Client: My target is a bacterial chorismate dehydratase, and my starting design is a 75-residue minibinder.

Target sequence: MAEWIERPVIAASTYLNSAPLCYSFLHGSLREAVLFLPHAAPSTCAELLRDGQVDAALIPAIEYQRIAGVVIVPDVAVVSRHEVQSVFLASREPIERVRRVALDISSRTGAALTRIFFEHFMGRRVQYVPWPPDVDAMLSVADAALLIGDPALLVRYSRRDLRIYDYARLWREYTGKPLVFAFWAVREDRQKLGQRVDFQWAKVEGLRSRERIIARYAETLRLPPEFLRQYLEESVTYDLDEEGISSLMLFYDLAHRVGVVSDVRPLRFLSKPT

Starting binder sequence: MSEDVEFVKEMIEELIEMGFDVEFILKQIVEYRKILQPTPEEQEEFFEEALEYFRERLDEEDREELEELVEEVRR

Backbone model:
């Protein structure tokens, strides 16, 4: 009777970087356990969560500090240790000569990182302009373009004429830490419903299904399966461990210092059912 | 595939019951056709069947809104 009354409603971006975390809900064993709302824009998933329209969402890491009353699903995140390949600044100029940056309008964590890199680590003022993700249009109005997600992968694959400043590489060079891009957040007033969603199993099943994911995305993105395989095997991982938590705390501290967020609340996690 | 279309029909009914508007539900149909169907021909068959199901559950005003939005999607 209770299982017929309400299913958890969850939202996530379907970019390739998120695909292993979403596979179980779309194609796998958890397909009927939730109402899954796919969306290309990570910013929209955060807005749905903020407005109470979903019980949980895969949100950009920065949005945790902008959405009150949510808790983090433990052990699961989108993380990169070296190069992420799908979050970067593209430029024709050396980064030292960049004075204006076009920001992918859908990017929240990437926009925050851009400000941290220029204003905190480089000690420089630059201008920012939101723009749709079209690298040539962005470079016509700015010296550099922040690209994220599948549009970024397409540019990374096809454009050898651009300087690429990979954000996971930069973060590691400045901090020595892996970069955490996104994680599942659950509304605090919906914790019991969120606890019914097996996000850890979704990760396990999704990682076991990489070849099926590669086949689907190779078709839709028109990219070689080998490029996508290397990306999923080498550029992203999905475990939120102590090093990732340390990195998140540093990221939020730096975001506060540059004025991206006005407050920093402590990390709170979804508790295990008792 | 027939199982995929039945899943999306169930989703449409749930989203209507939850009070999501026509534009939002159409966006979900569009996203699911890309996710679940590999070829443009299969995507179009899926889309048409899902749209017909959605139309049957709308009043006249909402159907008119849906058709305007569908033209924008196909542009």
């Amino acid at each position: 009777m209770a299982e017929w009354i309400e299913r958890p409603v969850i939202a996530a971006s379907t970019y390739l970087n998120s695909a292993p975390l979403c596979y179980s809900f779309l194609h796998g064993s958890l397909r009927e356990a939730v109402l899954f709302l796919p969306h290309a824009a990570p910013s929209t998933c955060a807005e749905l969560l903020r407005d109470g329209q979903v019980d949980a969402a895969l949100i950009p890491a920065i949005e945790y500090q902008r959405i009150a009353g949510v808790v983090i699903v433990p052990d699961v995140a989108v993380v990169s240790r070296h190069e992420v390949q799908s979050v970067f600044l593209a430029s024709r100029e050396p980064i030292e000569r960049v004075r204006r940056v076009a920001l992918d309008i859908s990017s929240r964590t990437g926009a925050a990182l851009t400000r941290i890199f220029f204003e905190h680590f480089m000690g420089r003022r630059v201008q920012y302009v939101p723009w749709p993700p079209d690298v040539d249009a962005m470079l016509s109005v700015a010296d550099a373009a922040l690209l994220i997600g599948d549009p970024a992968l397409l540019v990374r694959y096809s454009r050898r004429d651009l300087r690429i400043y990979d954000y996971a590489r930069l973060w590691r060079e400045y901090t020595g830490k892996p970069l955490v891009f996104a994680f599942w957040a659950v509304r605090e007033d919906r914790q019991k419903l969120g606890q019914r969603v097996d996000f850890q199993w979704a990760k396990v099943e999704g990682l076991r299904s990489r070849e099926r994911i590669i086949a689907r995305y190779a078709e839709t993105l028109r990219l070689p399966p080998e490029f996508l395989r290397q990306y999923l095997e080498e550029s992203v991982t999905y475990d939120l461990d102590e090093e990732g938590i340390s990195s998140l705390m540093l990221f939020y501290d730096l975001a506060h210092r540059v004025g991206v967020v006005s407050d920093v609340r402590p990390l709170r996690f979804l508790s295990k059912p008792t | 595939m027939s199982e995929d279309v039945e899943f999306v029909k169930e989703m449409i009914e749930e989203l209507i019951e939850m009070g999501f508007d026509v534009e939002f539900i159409l966006k979900q149909i569009v996203e699911y056709r890309k996710i679940l169907q590999p070829t443009p021909e299969e995507q179009e068959e899926f889309f048409e069947e899902a749209l017909e199901y959605f139309r049957e559950r709308l009043d006249e005003e909402d159907r008119e809104e849906l058709e305007e939005l569908v033209e924008e999607v196909r542009r």

What is the site like?

Consultant: It centers on a target strand running from Leu35 to His39, with Leu26 and Leu48 nearby and Arg7, Arg31 and Arg216 around it. The binder's first two helices lie against this surface. All structures and outcomes here are computed predictions, not measurements. Replacements always refer to the binder, and each round is compared with the best design so far.

Client: Is Glu17Gln + Gln37Met something I'd regret ordering, binding-wise?

Consultant: No, it is predicted to improve binding, so both replacements carry forward. Binder position 17, in the first helix, goes from no stable contact to resting against the target's Trp4, perhaps because a neutral amide suits an aromatic face better than a charge does. The binder's Met18 also reaches the target's Met1 and Ile5. Loop position 37 has no consistent partner before or after.

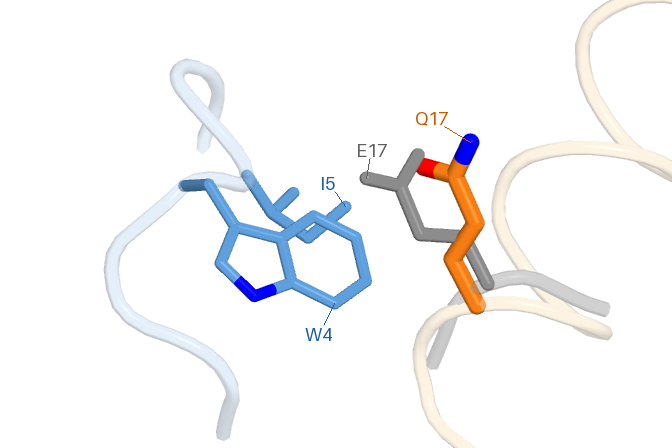
Glu17Gln beside the target's Trp4 and Ile5, with the old side chain gray, the new one orange and target residues blue. These views use one predicted model apiece and draw its polar contacts as dashes; the text counts only contacts that most of the models share.

Client: Gain, loss or no change from Met11Thr + Glu14Met?

Consultant: A large predicted loss. In the binder's first helix, Thr11 still touches the target's Leu35. Met14 lies against the target's Arg7 and Leu35 but cannot form glutamate's salt bridge to that arginine. The missing charge is a plausible cause, though the binder's Met18 and Gln28 lose contacts too.

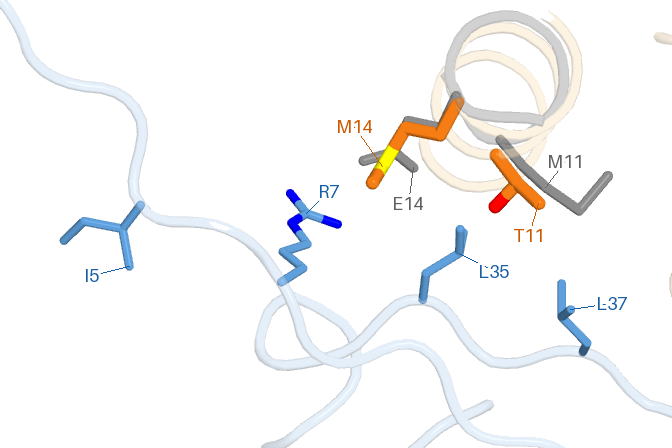
Glu14Met and Met11Thr with the target's Ile5, Arg7, Leu35 and Leu37.

Client: Would you expect Glu14Trp + Glu31Asn to help this binder engage the target?

Consultant: No, it should hinder engagement severely, and the binder cannot be placed reliably. Tryptophan removes the acid that pairs with the target's Arg7 and adds considerable bulk. Asparagine shortens a second-helix side chain that rests on the target's Pro38. Either could contribute.

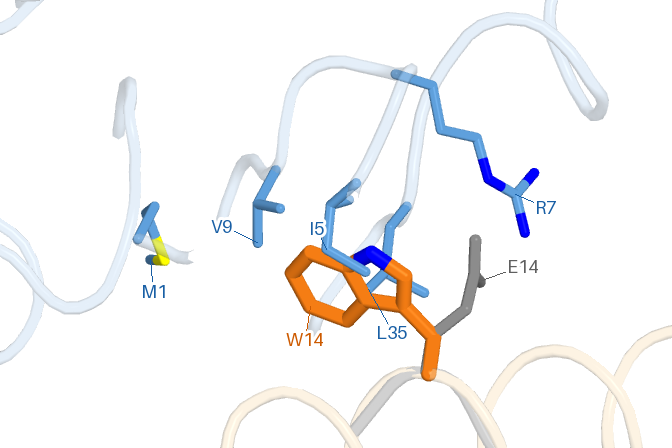
Glu14Trp laid onto the earlier design's pose, near the target's Ile5, Arg7, Val9 and Leu35.

Client: Describe the change in predicted affinity resulting from Phe20Asn + Pro38Arg.

Consultant: Predicted affinity falls sharply, with no dependable bound arrangement. The binder's Phe20, in the loop between the two helices, normally leans on the target's Gln53, and asparagine offers much less surface. The binder's Pro38 only grazes the target's Glu219. Arginine there might be repelled by the target's Arg216, but that is conjecture.

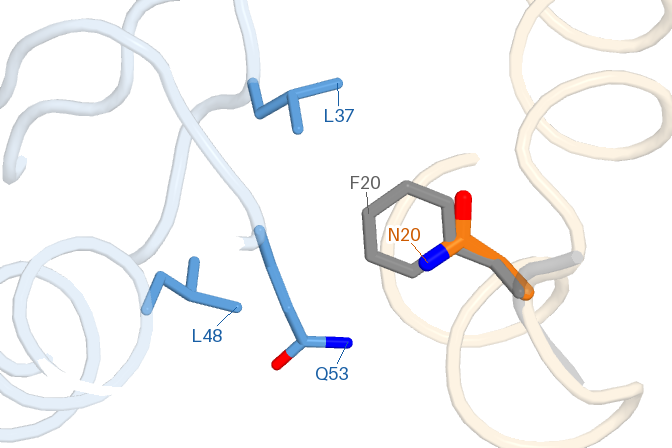
Phe20Asn overlaid on the earlier design's pose, with the target's Leu37, Leu48 and Gln53.

Client: Would I regret ordering Asp4Tyr + Glu14Gln?

Consultant: Probably; predicted binding gets much worse, and the binder's position becomes uncertain. Both acids form salt bridges, Asp4 with the target's Arg31 and Glu14 with its Arg7. Glutamine keeps roughly glutamate's shape, which points toward charge, although tyrosine could account for the loss by itself.

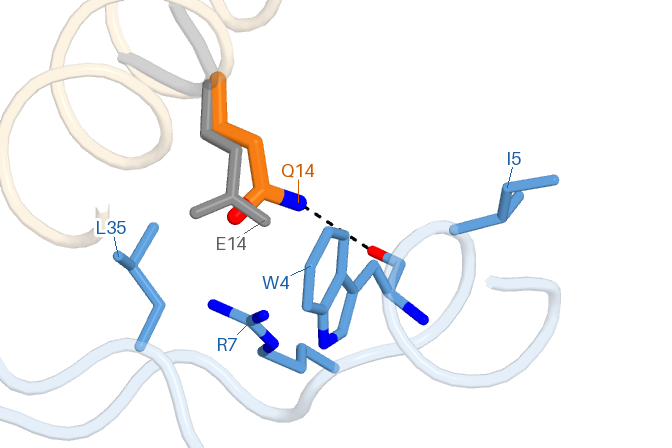
Glu14Gln with the target's Trp4, Ile5, Arg7 and Leu35.

Client: Gain, loss or no change from Phe7Tyr + Glu10Arg?

Consultant: A predicted gain, and both carry forward. The ring at binder position 7 stays against the target's Arg31. Position 10, one helical turn along, trades its salt bridge with the target's Arg7 for one with Glu32. That leaves two positive charges close together, which may be tolerable because the binder's Glu14 still pairs with Arg7.

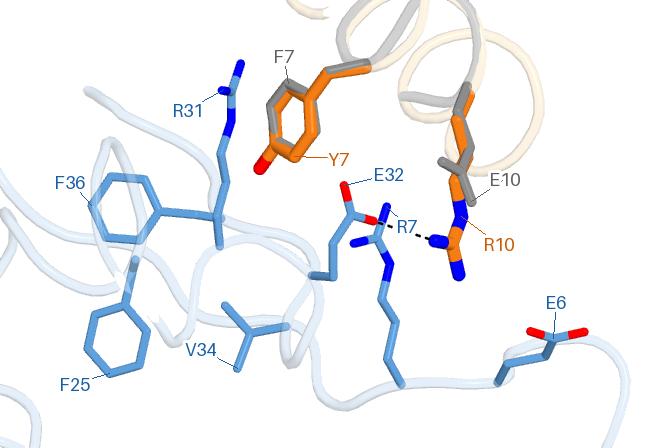
Phe7Tyr and Glu10Arg near the target's Arg7, Phe25, Arg31 and Glu32.

Client: Would you expect Met11Ala + Pro38Leu to help engagement?

Consultant: Yes, it should help, and this becomes the best design so far. Alanine gives up most of methionine's contact with the target's Leu35, while the binder's Leu38 makes a new backbone hydrogen bond to the target's Arg216. The binder's Tyr7 now reaches the target's Leu26 and hydrogen-bonds to the Phe25 backbone. A smaller side chain may let the helix settle, or losing proline may free the loop.

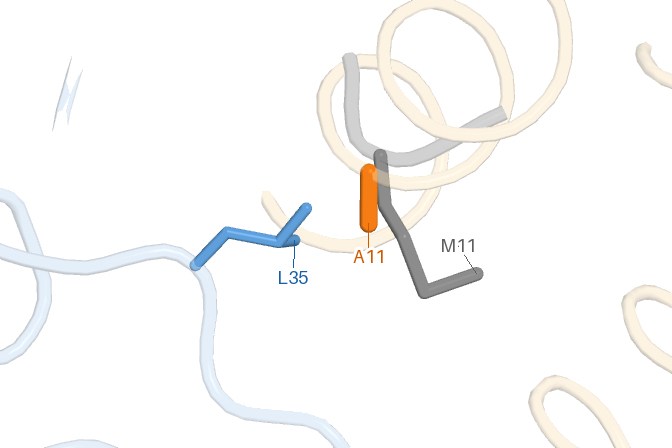
Met11Ala beside the target's Leu35.

Client: How does predicted affinity change with Tyr7Trp + Met18Leu?

Consultant: Predicted affinity rises, so both stay. The binder's Trp7 keeps the contact with the target's Arg31 and hydrogen-bonds to its backbone, giving up tyrosine's contacts with Phe25 and Leu26. A broad ring with an NH donor plausibly suits that spot. The binder's Leu18 only skims the target's Val9, where methionine made fuller contact, and the binder's Glu14 gains the target's Trp4.

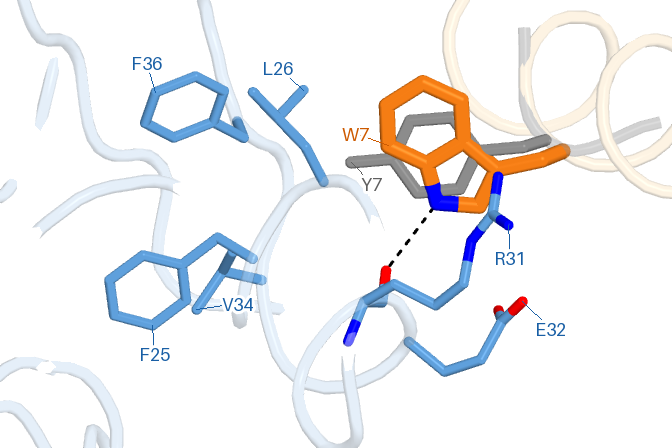
Tyr7Trp with the target's Phe25, Leu26, Arg31 and Glu32.

Client: Is Glu14Asp + Lys27Asn an order I'd regret?

Consultant: Not really; predicted binding is about unchanged, and the best design so far stands. The binder's Asp14 preserves the salt bridge to the target's Arg7 while touching Ile5 and Leu35 instead of Trp4. Charge seems to matter more than length here. Binder position 27, in the second helix, has no regular partner either way.

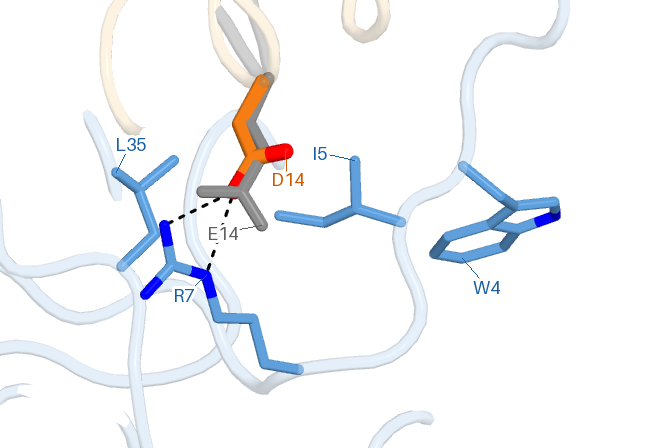
Glu14Asp among the target's Trp4, Ile5, Arg7 and Leu35.

Client: Gain, loss or no change from Arg33Val + Ile35Ala?

Consultant: A predicted loss. The binder's Ile35, at the end of the second helix, sits against the target's Thr14, Leu26 and Pro38, and its backbone hydrogen-bonds to His27. Alanine loses Thr14 and that bond, suggesting it underfills the space. Valine at binder position 33 also drops arginine's faint contact with the target's Arg216.

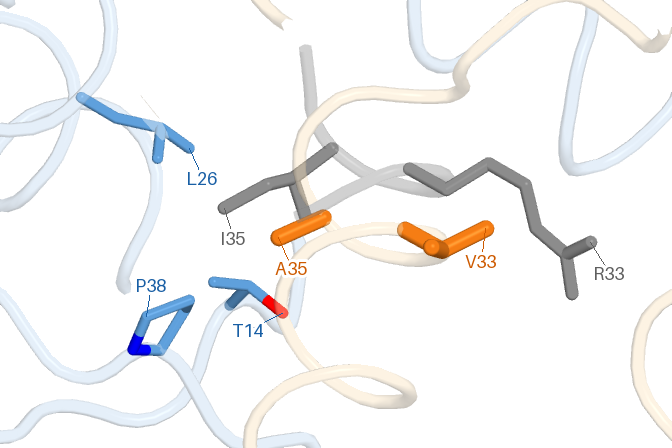
Ile35Ala and Arg33Val, with the target's Thr14, Leu26 and Pro38.

Client: Should Phe20Tyr + Ile35Glu help the binder engage?

Consultant: No, it is expected to hinder engagement, despite new hydrogen bonds. The binder's Tyr20 keeps its contact with the target's Gln53 and bonds to that backbone. The binder's Glu35 bonds to the target's Thr14 but loses Leu26 and His27. Putting a charge in this largely nonpolar spot may cost more than the bonds return.

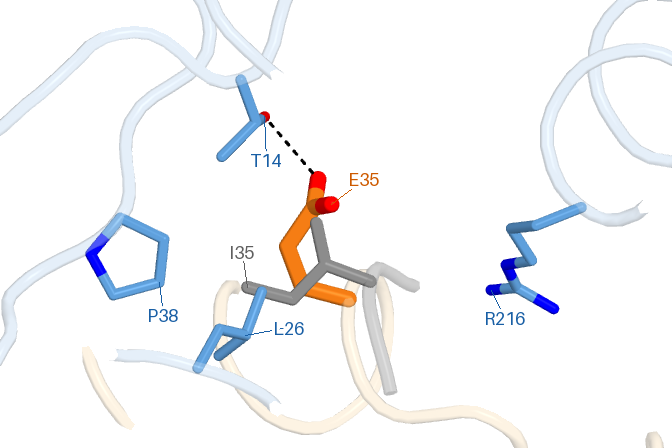
Ile35Glu with the target's Thr14, Leu26, Pro38 and Arg216.

Client: Describe the change in predicted affinity from Leu15Tyr + Gln17Met.

Consultant: Predicted affinity falls steeply. In the binder's first helix, Tyr15 retains leucine's contacts with the target's Leu35 and Leu37 and adds a hydrogen bond to the Phe36 backbone. Met17 loses the target's Trp4. Tyrosine may be too bulky, but the contacts don't explain so large a drop.

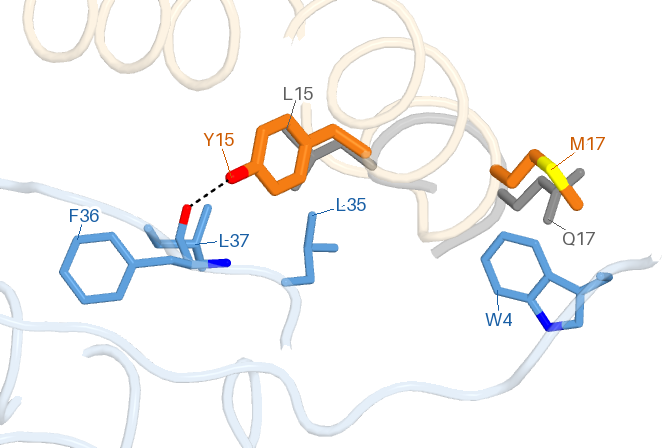
Leu15Tyr and Gln17Met with the target's Trp4, Leu35, Phe36 and Leu37.

Client: Would I regret ordering Lys9Arg + Glu14Asp?

Consultant: Not really; predicted binding stays about level, and neither is carried forward. Binder position 9, in the first helix, makes no lasting contact as lysine or arginine. Asp14 again holds the target's Arg7 and trades Trp4 for Ile5 and Leu35, supporting the idea that either acid serves.

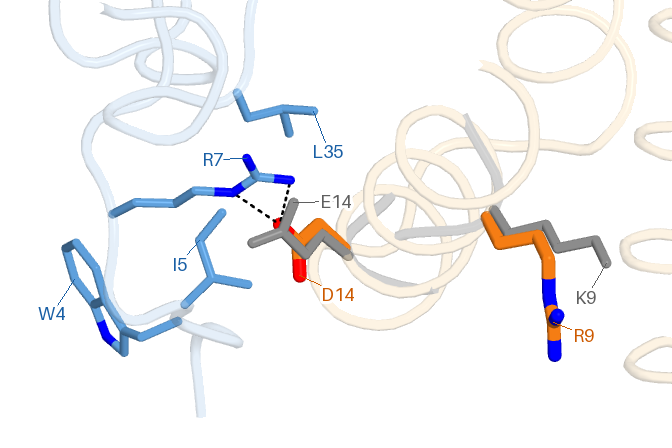
Glu14Asp and Lys9Arg, with the target's Trp4, Ile5, Arg7 and Leu35.

Client: Gain, loss or no change from Asp4Tyr + Phe24Ala?

Consultant: A large predicted loss, leaving no trustworthy placement for the binder. Its Phe24, in the second helix, covers the target's Leu37, His39 and Leu48, which alanine is probably too small to do. Tyrosine also removes the salt bridge to the target's Arg31, so the two effects cannot be separated.

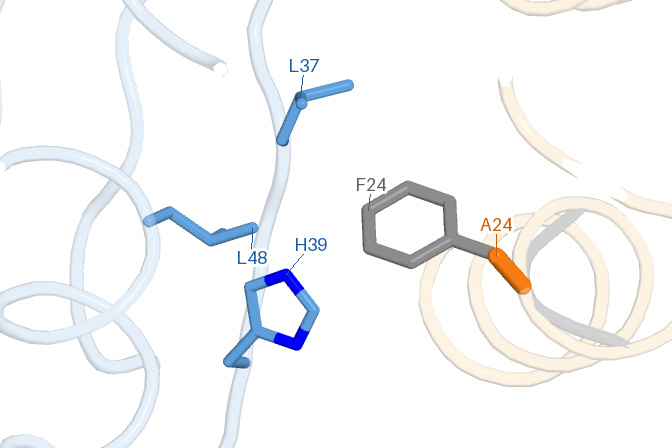
Phe24Ala superimposed on the earlier design's pose, facing the target's Leu37, His39 and Leu48.

Client: Would you expect Gln17Leu + Gln28Lys to help engagement?

Consultant: No, it should hinder it. The binder's Leu17 loses the target's Trp4, as methionine did, so greasiness alone apparently doesn't secure that contact. In the second helix, Lys28 still touches the target's Leu37 but swaps glutamine's hydrogen bond to His39 for one to the Pro38 backbone. Farther along, the binder's Lys34 loses its backbone bond to the target's Arg216.

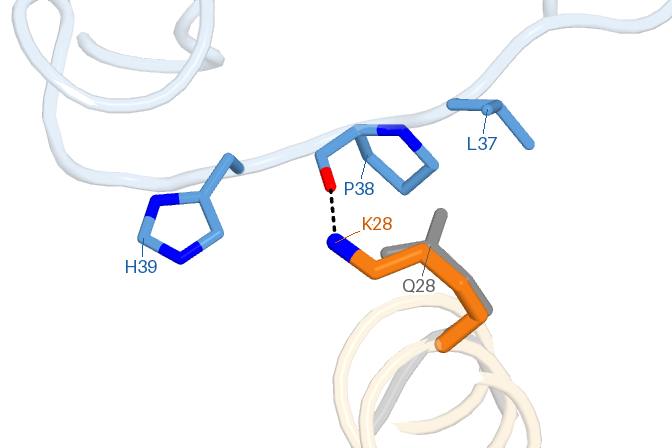
Gln28Lys beside the target's Leu37, Pro38 and His39.

Client: What happens to predicted affinity with Leu15Met + Arg33Lys?

Consultant: Predicted affinity holds roughly steady, and the best design so far stays. The binder's Met15 keeps the target's Leu37 but lets go of Leu35, while its Phe20 picks up Leu37, possibly compensating. Lys33 loses arginine's glancing contact with the target's Arg216, which suggests that contact counts for little.

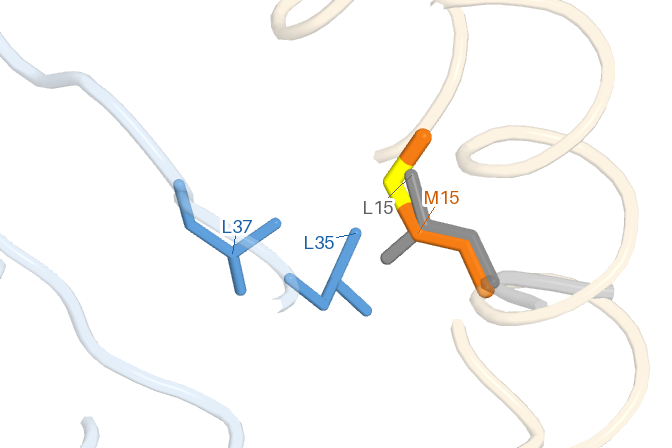
Leu15Met with the target's Leu35 and Leu37.

Client: Is Leu15Met + Met37Trp something I'd regret ordering?

Consultant: Not really; predicted binding is essentially unchanged, so neither is adopted. Met15 again touches the target's Leu37 without Leu35. In the binder's loop, Met37 by now rests on the target's His27 and Arg212. Tryptophan keeps those, adds Tyr23, Ile213 and Arg216, and hydrogen-bonds to His27. The contacts don't reveal why that wider footprint brings no gain.

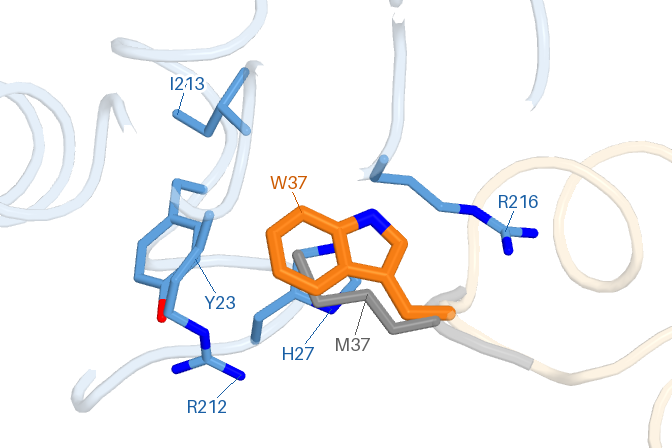
Met37Trp with the target's Tyr23, His27, Arg212, Ile213 and Arg216.

Client: Which design comes out best overall?

Consultant: The one from round eight, carrying Phe7Trp + Glu10Arg + Met11Ala + Glu17Gln + Met18Leu + Gln37Met + Pro38Leu. It is predicted to bind far better than the start, with a confidently modelled interface.

Final binder sequence: MSEDVEWVKRAIEELIQLGFDVEFILKQIVEYRKILMLTPEEQEEFFEEALEYFRERLDEEDREELEELVEEVRR

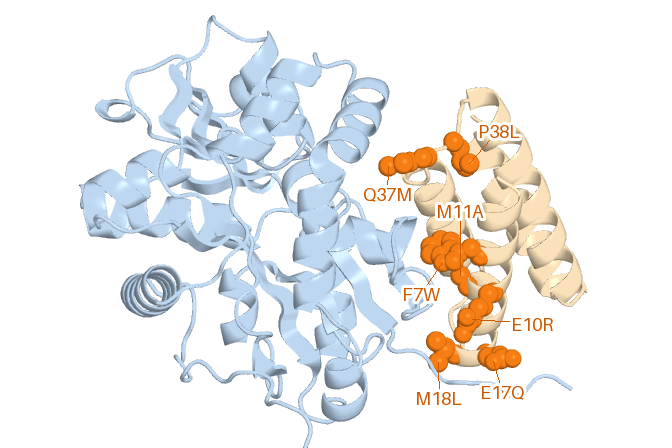
The whole final complex, with the target pale blue, the binder pale orange and side chains that differ from the start as orange spheres.

Client: So what does this target want from a binder?

Consultant: Along the binder's first helix, the predictions favor Asp4 and Trp7 against the target's Arg31, Arg10 toward its Glu32, and either acid at 14 for its Arg7. Alanine works at 11, leucine or methionine at 15 covers the target's Leu37, and Gln17 meets its Trp4.

Beyond that helix, they favor Phe20 against the target's Gln53, Phe24 over its Leu37 and Leu48, Gln28 bonding to its His39, and Ile35 between its Thr14, Leu26 and Pro38. The binder's Tyr32 bonds to the target's Phe36 backbone, though no round changes it. The following binder loop offers backbone hydrogen bonds to the target's Arg216 and accepts methionine or tryptophan at 37.

They argue against removing the acids at binder positions 4 and 14, shrinking 20, 24 or 35, putting a charge at 35 or tyrosine at 15, and making 17 hydrophobic. Because the replacements come in pairs, these preferences are inferences, and extra contacts alone don't guarantee better predicted binding.